The target is the DprA winged helix domain-containing protein of Xanthomonas hortorum pv. pelargonii.

Target sequence: MTPRKTDLAVTALQSHRSPLTLLQRRALILADGQRDLATLAQLLGGDAATLVQTLCAMGYLQLGEAGAGAGGIVDSPQFNASQN

Starting nanobody, numbered sequentially rather than by an antibody scheme: QVQLQESGGGLVQPGGSLRLSCSASGSTFTFFLWGWYRQALGKQRELVANIYESGNADYIDSVKGRFTISRDNAKNMVYLQMNSLKPEDTAVYFCNALRLIDRRTGRVEDYWGQGTQVTVSS

Every structure and every effect on binding described here is computed, not measured.

It seems that E53->M and G106->S, placed together in the starting nanobody, are inconsequential for predicted binding. In CDR2, E53 grazes target S82 and N84, whereas methionine rests against target A81. In CDR3, serine stays as loosely engaged as glycine, near target K5, D32 and G71 to I73. The starting design remains the baseline.

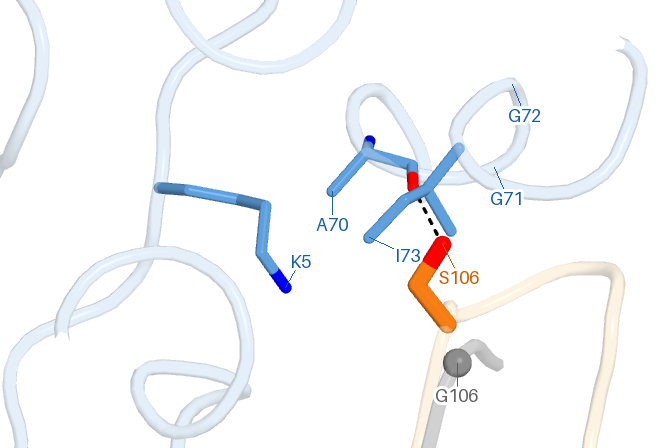
G106->S near target K5 and A70 to I73, with the old side chain in gray, the new one in orange and target residues in blue. Dashes in these pictures mark polar contacts in a single prediction; a bond that most other predictions lack is treated as absent in the text.

The computed effect of E53->M with Y59->I on binding is null. Here methionine finds no stable partner, and CDR2 position 59 only brushes target L22 with either side chain. Binder N56 gains a hydrogen bond to target H16, to no evident benefit.

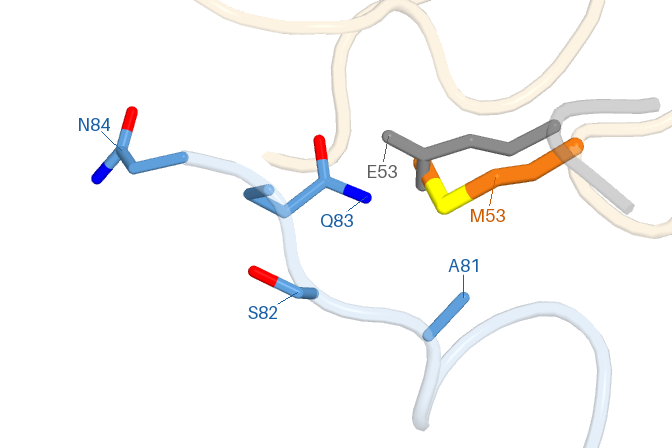
E53->M beside target A81 to N84.

With E53->M alone, predicted binding comes out about equal to the baseline. Methionine skims target Q78 to A81, and binder Y37 loses its hydrogen bond to target R26. Position 53 appears too peripheral in this pose for the swap to matter.

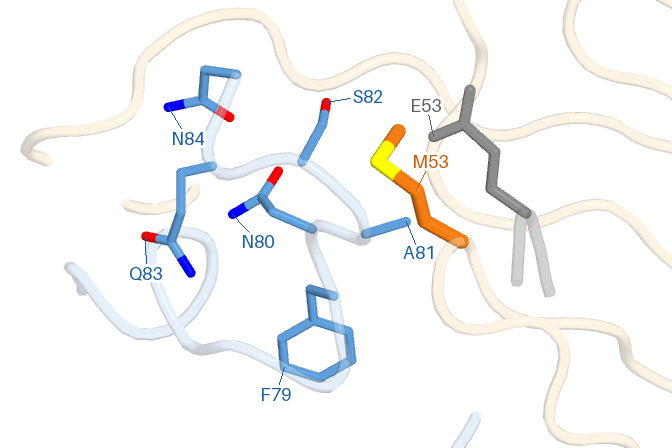
E53->M beside target F79 to N84.

When you put Y59->W into the binder, modelled affinity holds. Tryptophan makes the same glancing contact with target L22 as tyrosine, so its larger ring probably buries little extra surface.

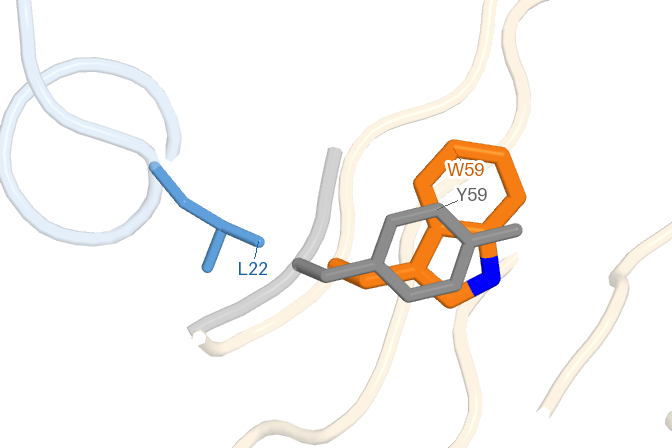
Y59->W next to target L22.

The pair R103->Y and G106->P is worth a look, because it is predicted to impair binding. In the baseline, CDR3 residue R103 forms a salt bridge with target D75. Tyrosine lacks the charge for this, and proline may restrict a loop that glycine leaves flexible. The design has no reliable pose, and either mutation could be responsible.

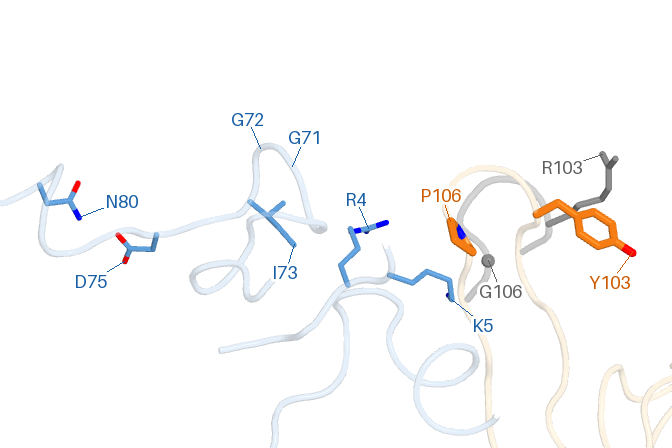
G106->P and R103->Y with target K5, G71 to I73 and D75.

R107->L, placed in the baseline, seems unfavorable to predicted binding. This CDR3 arginine lies against target Q34, a polar neighbor that may suit a branched hydrocarbon less well. The mutant's placement is too uncertain to confirm that.

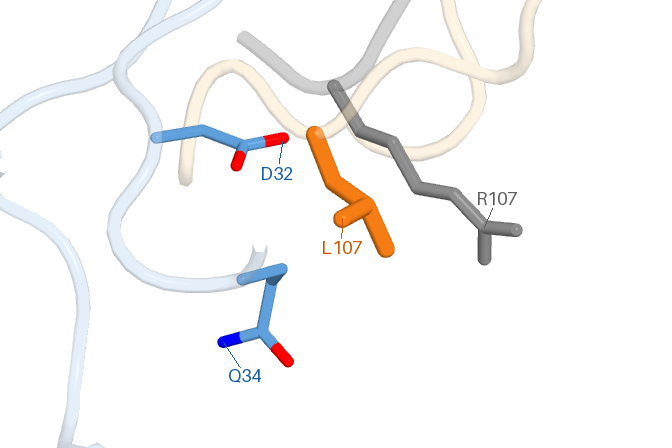
R107->L with target D32 and Q34.

For V108->I, the calculated effect on binding is negligible. This CDR3 residue keeps its backbone hydrogen bonds to target D32 and R35, while its side chain moves from target L30 to I29. Binder F32 loses contact with target F79. The extra carbon apparently rearranges the packing without improving it.

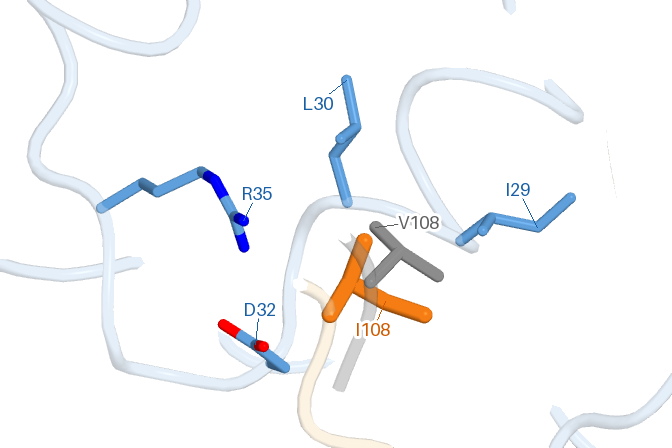
V108->I among target I29, L30, D32 and R35.

With Y52->L and R104->M, predicted binding comes out weaker than for the baseline. Y52 in CDR2 leans on target H16, while R104 in CDR3 has no lasting target contact. Loss of the aromatic ring is a plausible cause, but the mutations are not tested separately and the new pose is unresolved.

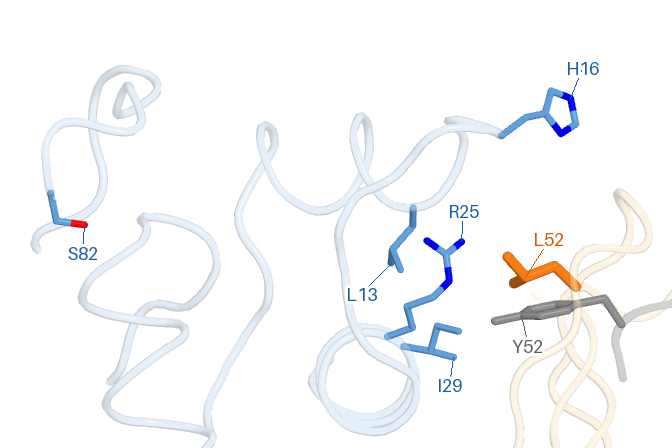
Y52->L with target L13, H16, R25 and I29.

When you put T105->S into CDR3, expected affinity stays level. Faint contacts with target G71 and G72 give way to faint ones with target R4 and A70, and binder F32 comes off target F79. The threonine methyl seems to contribute little.

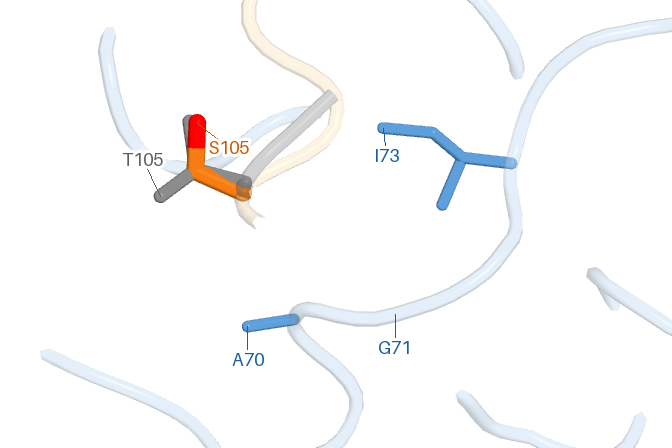
T105->S near target A70, G71 and I73.

L33->M with R103->L merits a look, because the pair weakens modelled binding. In the baseline, L33 in CDR1 sits against target R26, and R103 pairs with target D75. This design again removes that charge, but without a trustworthy pose or separate tests, disturbed packing at target R26 is also possible.

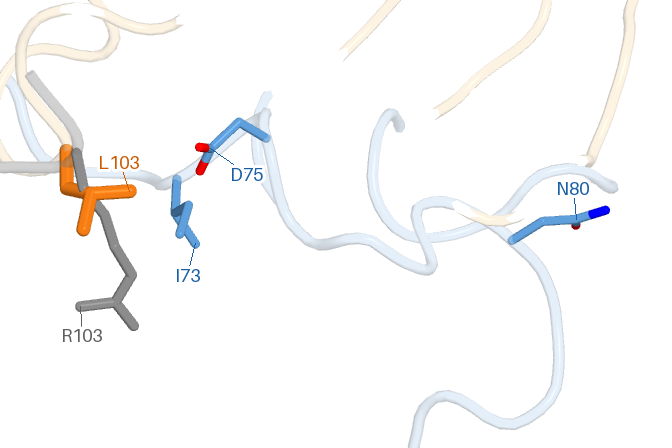
R103->L with target I73, D75 and N80.

It seems that E53->M and D110->A, placed in the baseline, are strongly favorable to predicted binding. M53 only grazes target Q78. In CDR3, alanine gives up the aspartate's salt bridge with target R35 but stays against target L43, and the nanobody shifts on the target. Binder D58 gains a salt bridge with target R25, binder R45 a hydrogen bond to the backbone of target G45, and binder G106 a backbone hydrogen bond to target R35. In exchange, binder F32 leaves target I29, and binder Y37 and Q44 lose their hydrogen bonds to the target backbone at L43 and G46.

Because E53->M alone is neutral, the gain points to D110->A, by itself or in combination with the methionine. The old salt bridge may have held the binder in a less productive pose. This design becomes the baseline, with both mutations carried forward.

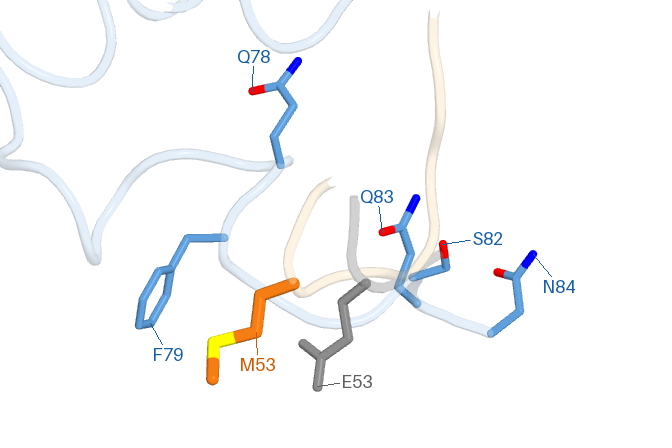
E53->M with target Q78, F79 and S82 to N84.

The predicted effect of D58->N on binding is strongly unfavorable. This CDR2 aspartate touches target L22 and forms the newly gained salt bridge with target R25. Asparagine has nearly the same shape but no charge, which suggests that the charge matters, although the mutant cannot be placed with confidence.

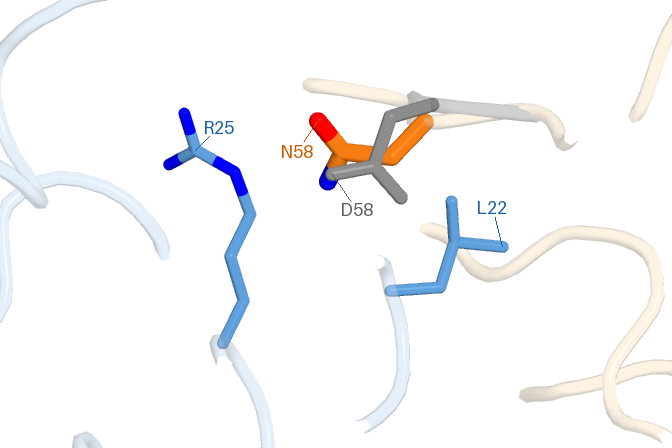
D58->N with target L22 and R25, the variant laid onto the baseline's pose.

With M53->D and A110->P, computed binding comes out far weaker than for the baseline. D53 merely brushes target F79 and S82, and P110 still meets target L43. However, binder R45 loses its hydrogen bond to target G45, and binder V108 comes away from target L30. Proline may distort CDR3, but a cost from the aspartate cannot be excluded.

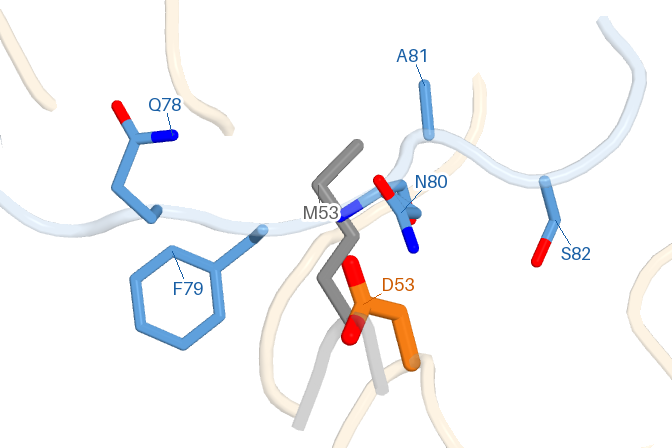
M53->D beside target Q78 to S82.

When you put L100->F into CDR3, predicted affinity falls sharply. Leucine lightly touches target I73 and V74, and phenylalanine retains only the touch on I73. So small a change in contacts does not explain the loss.

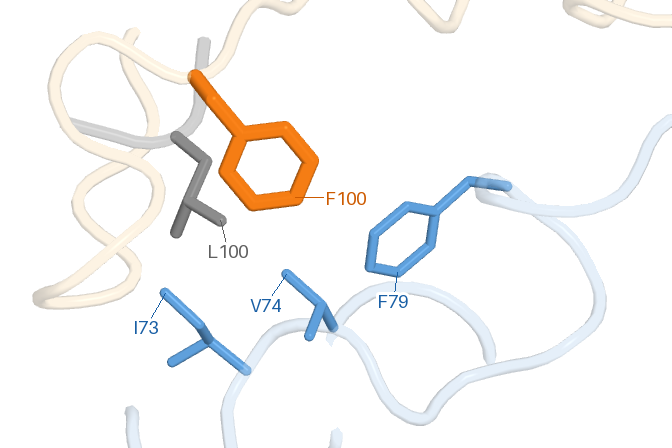
L100->F with target I73, V74 and F79.

V108->F deserves a look, because it greatly impairs modelled binding. In this baseline, valine nestles against target L30 and L43. Phenylalanine lies on target I29 instead, the pose shifts, and the salt bridge from binder D58 to target R25 breaks. Isoleucine is tolerated in the earlier pose, but an aromatic ring is probably too bulky here.

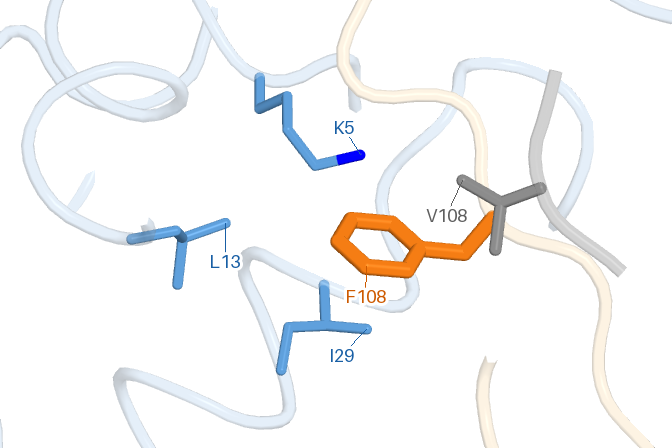
V108->F with target K5, L13 and I29, the old binder laid onto the new pose.

It seems that G106->S, placed in the baseline, is favorable to predicted binding. Glycine offers only backbone hydrogen bonds, to target Q34 and R35. Serine keeps the backbone bond to R35, lies against Q34, and adds hydrogen bonds to target D32 and R35. Binder V108 also gains contact with target V74. The same mutation changes little alongside E53->M in the starting design, so its value probably depends on the shifted pose bringing this polar loop within reach. The serine joins the baseline.

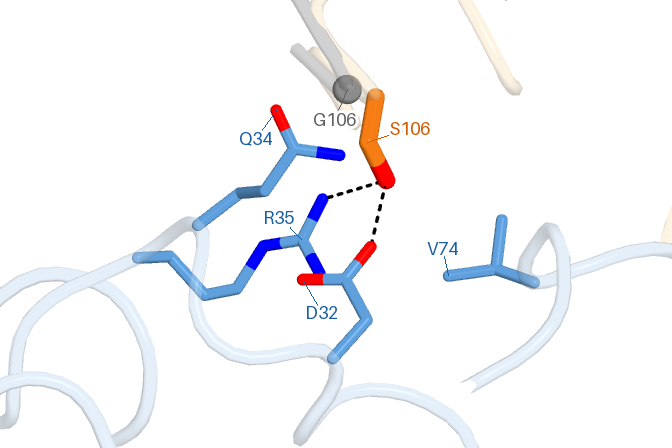
G106->S among target D32, Q34, R35 and V74.

For R103->S, the computed effect on binding is unfavorable. The salt bridge with target D75 disappears, and serine only grazes target V74. Binder F32 slides from target V74 and D75 to I73 and F79, and binder Y52 from target N80 to Q78. This single mutation supports what the paired ones suggest: arginine probably helps hold this target loop against the binder. The baseline keeps R103.

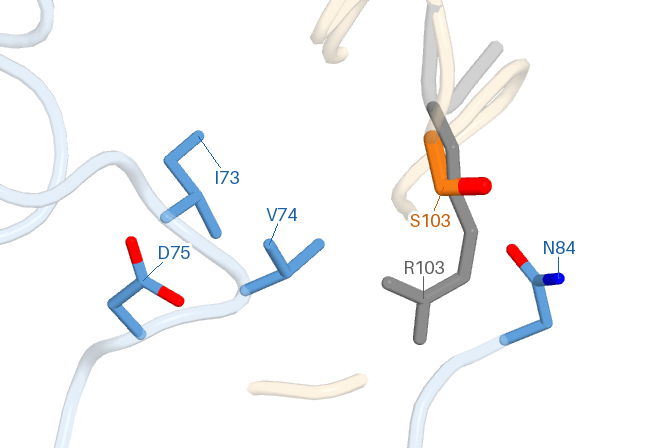
R103->S with target I73, V74, D75 and N84.

The best design carries E53->M, G106->S and D110->A. It is predicted to bind far better than the starting nanobody, and its interface is modelled with moderate confidence.

Final sequence: QVQLQESGGGLVQPGGSLRLSCSASGSTFTFFLWGWYRQALGKQRELVANIYMSGNADYIDSVKGRFTISRDNAKNMVYLQMNSLKPEDTAVYFCNALRLIDRRTSRVEAYWGQGTQVTVSS

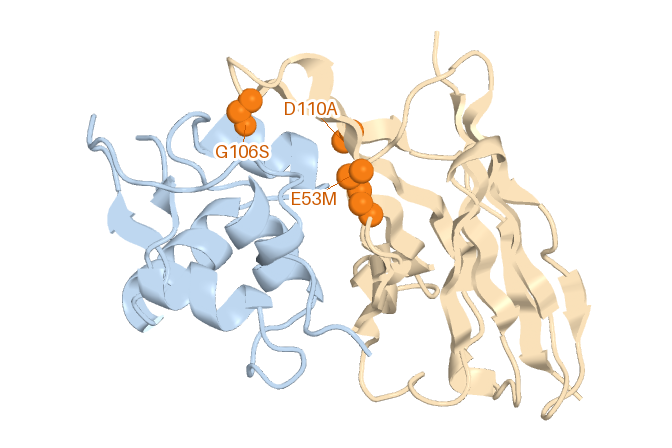
The final complex, with the target in pale blue, the binder in pale orange and the side chains that differ from the start as orange spheres.

The predictions favor a binder that covers the target's helical surface and holds the nearby loops with well-placed polar groups. Binder Y37, N50 and N96 hydrogen-bond to target R26, while binder L33, L47 and L98 cover the patch formed by target L22, L23, R26 and L30. These contacts appear in both the starting and final designs, though none is tested on its own. Single mutations argue for an acidic side chain at binder position 58 facing target R25, a basic one at 103 facing target D75, and a small hydroxyl at 106 for target D32 and R35. They also favor a compact aliphatic residue at binder position 108, against target L30 and L43.

At binder position 110, alanine is favored over aspartate, at least alongside M53, so a modelled salt bridge is not always worth keeping. Binder positions 53, 59 and 105 tolerate the substitutions tried in the starting pose but offer no gain there. The predictions disfavor neutralizing binder D58 or R103, placing phenylalanine at 100 or 108 and, in the starting pose, putting leucine at 107. Prolines at 106 or 110 and loss of the Y52 ring also call for caution, though each is seen only with a second mutation. After any change of pose, a previously neutral mutation is worth trying again.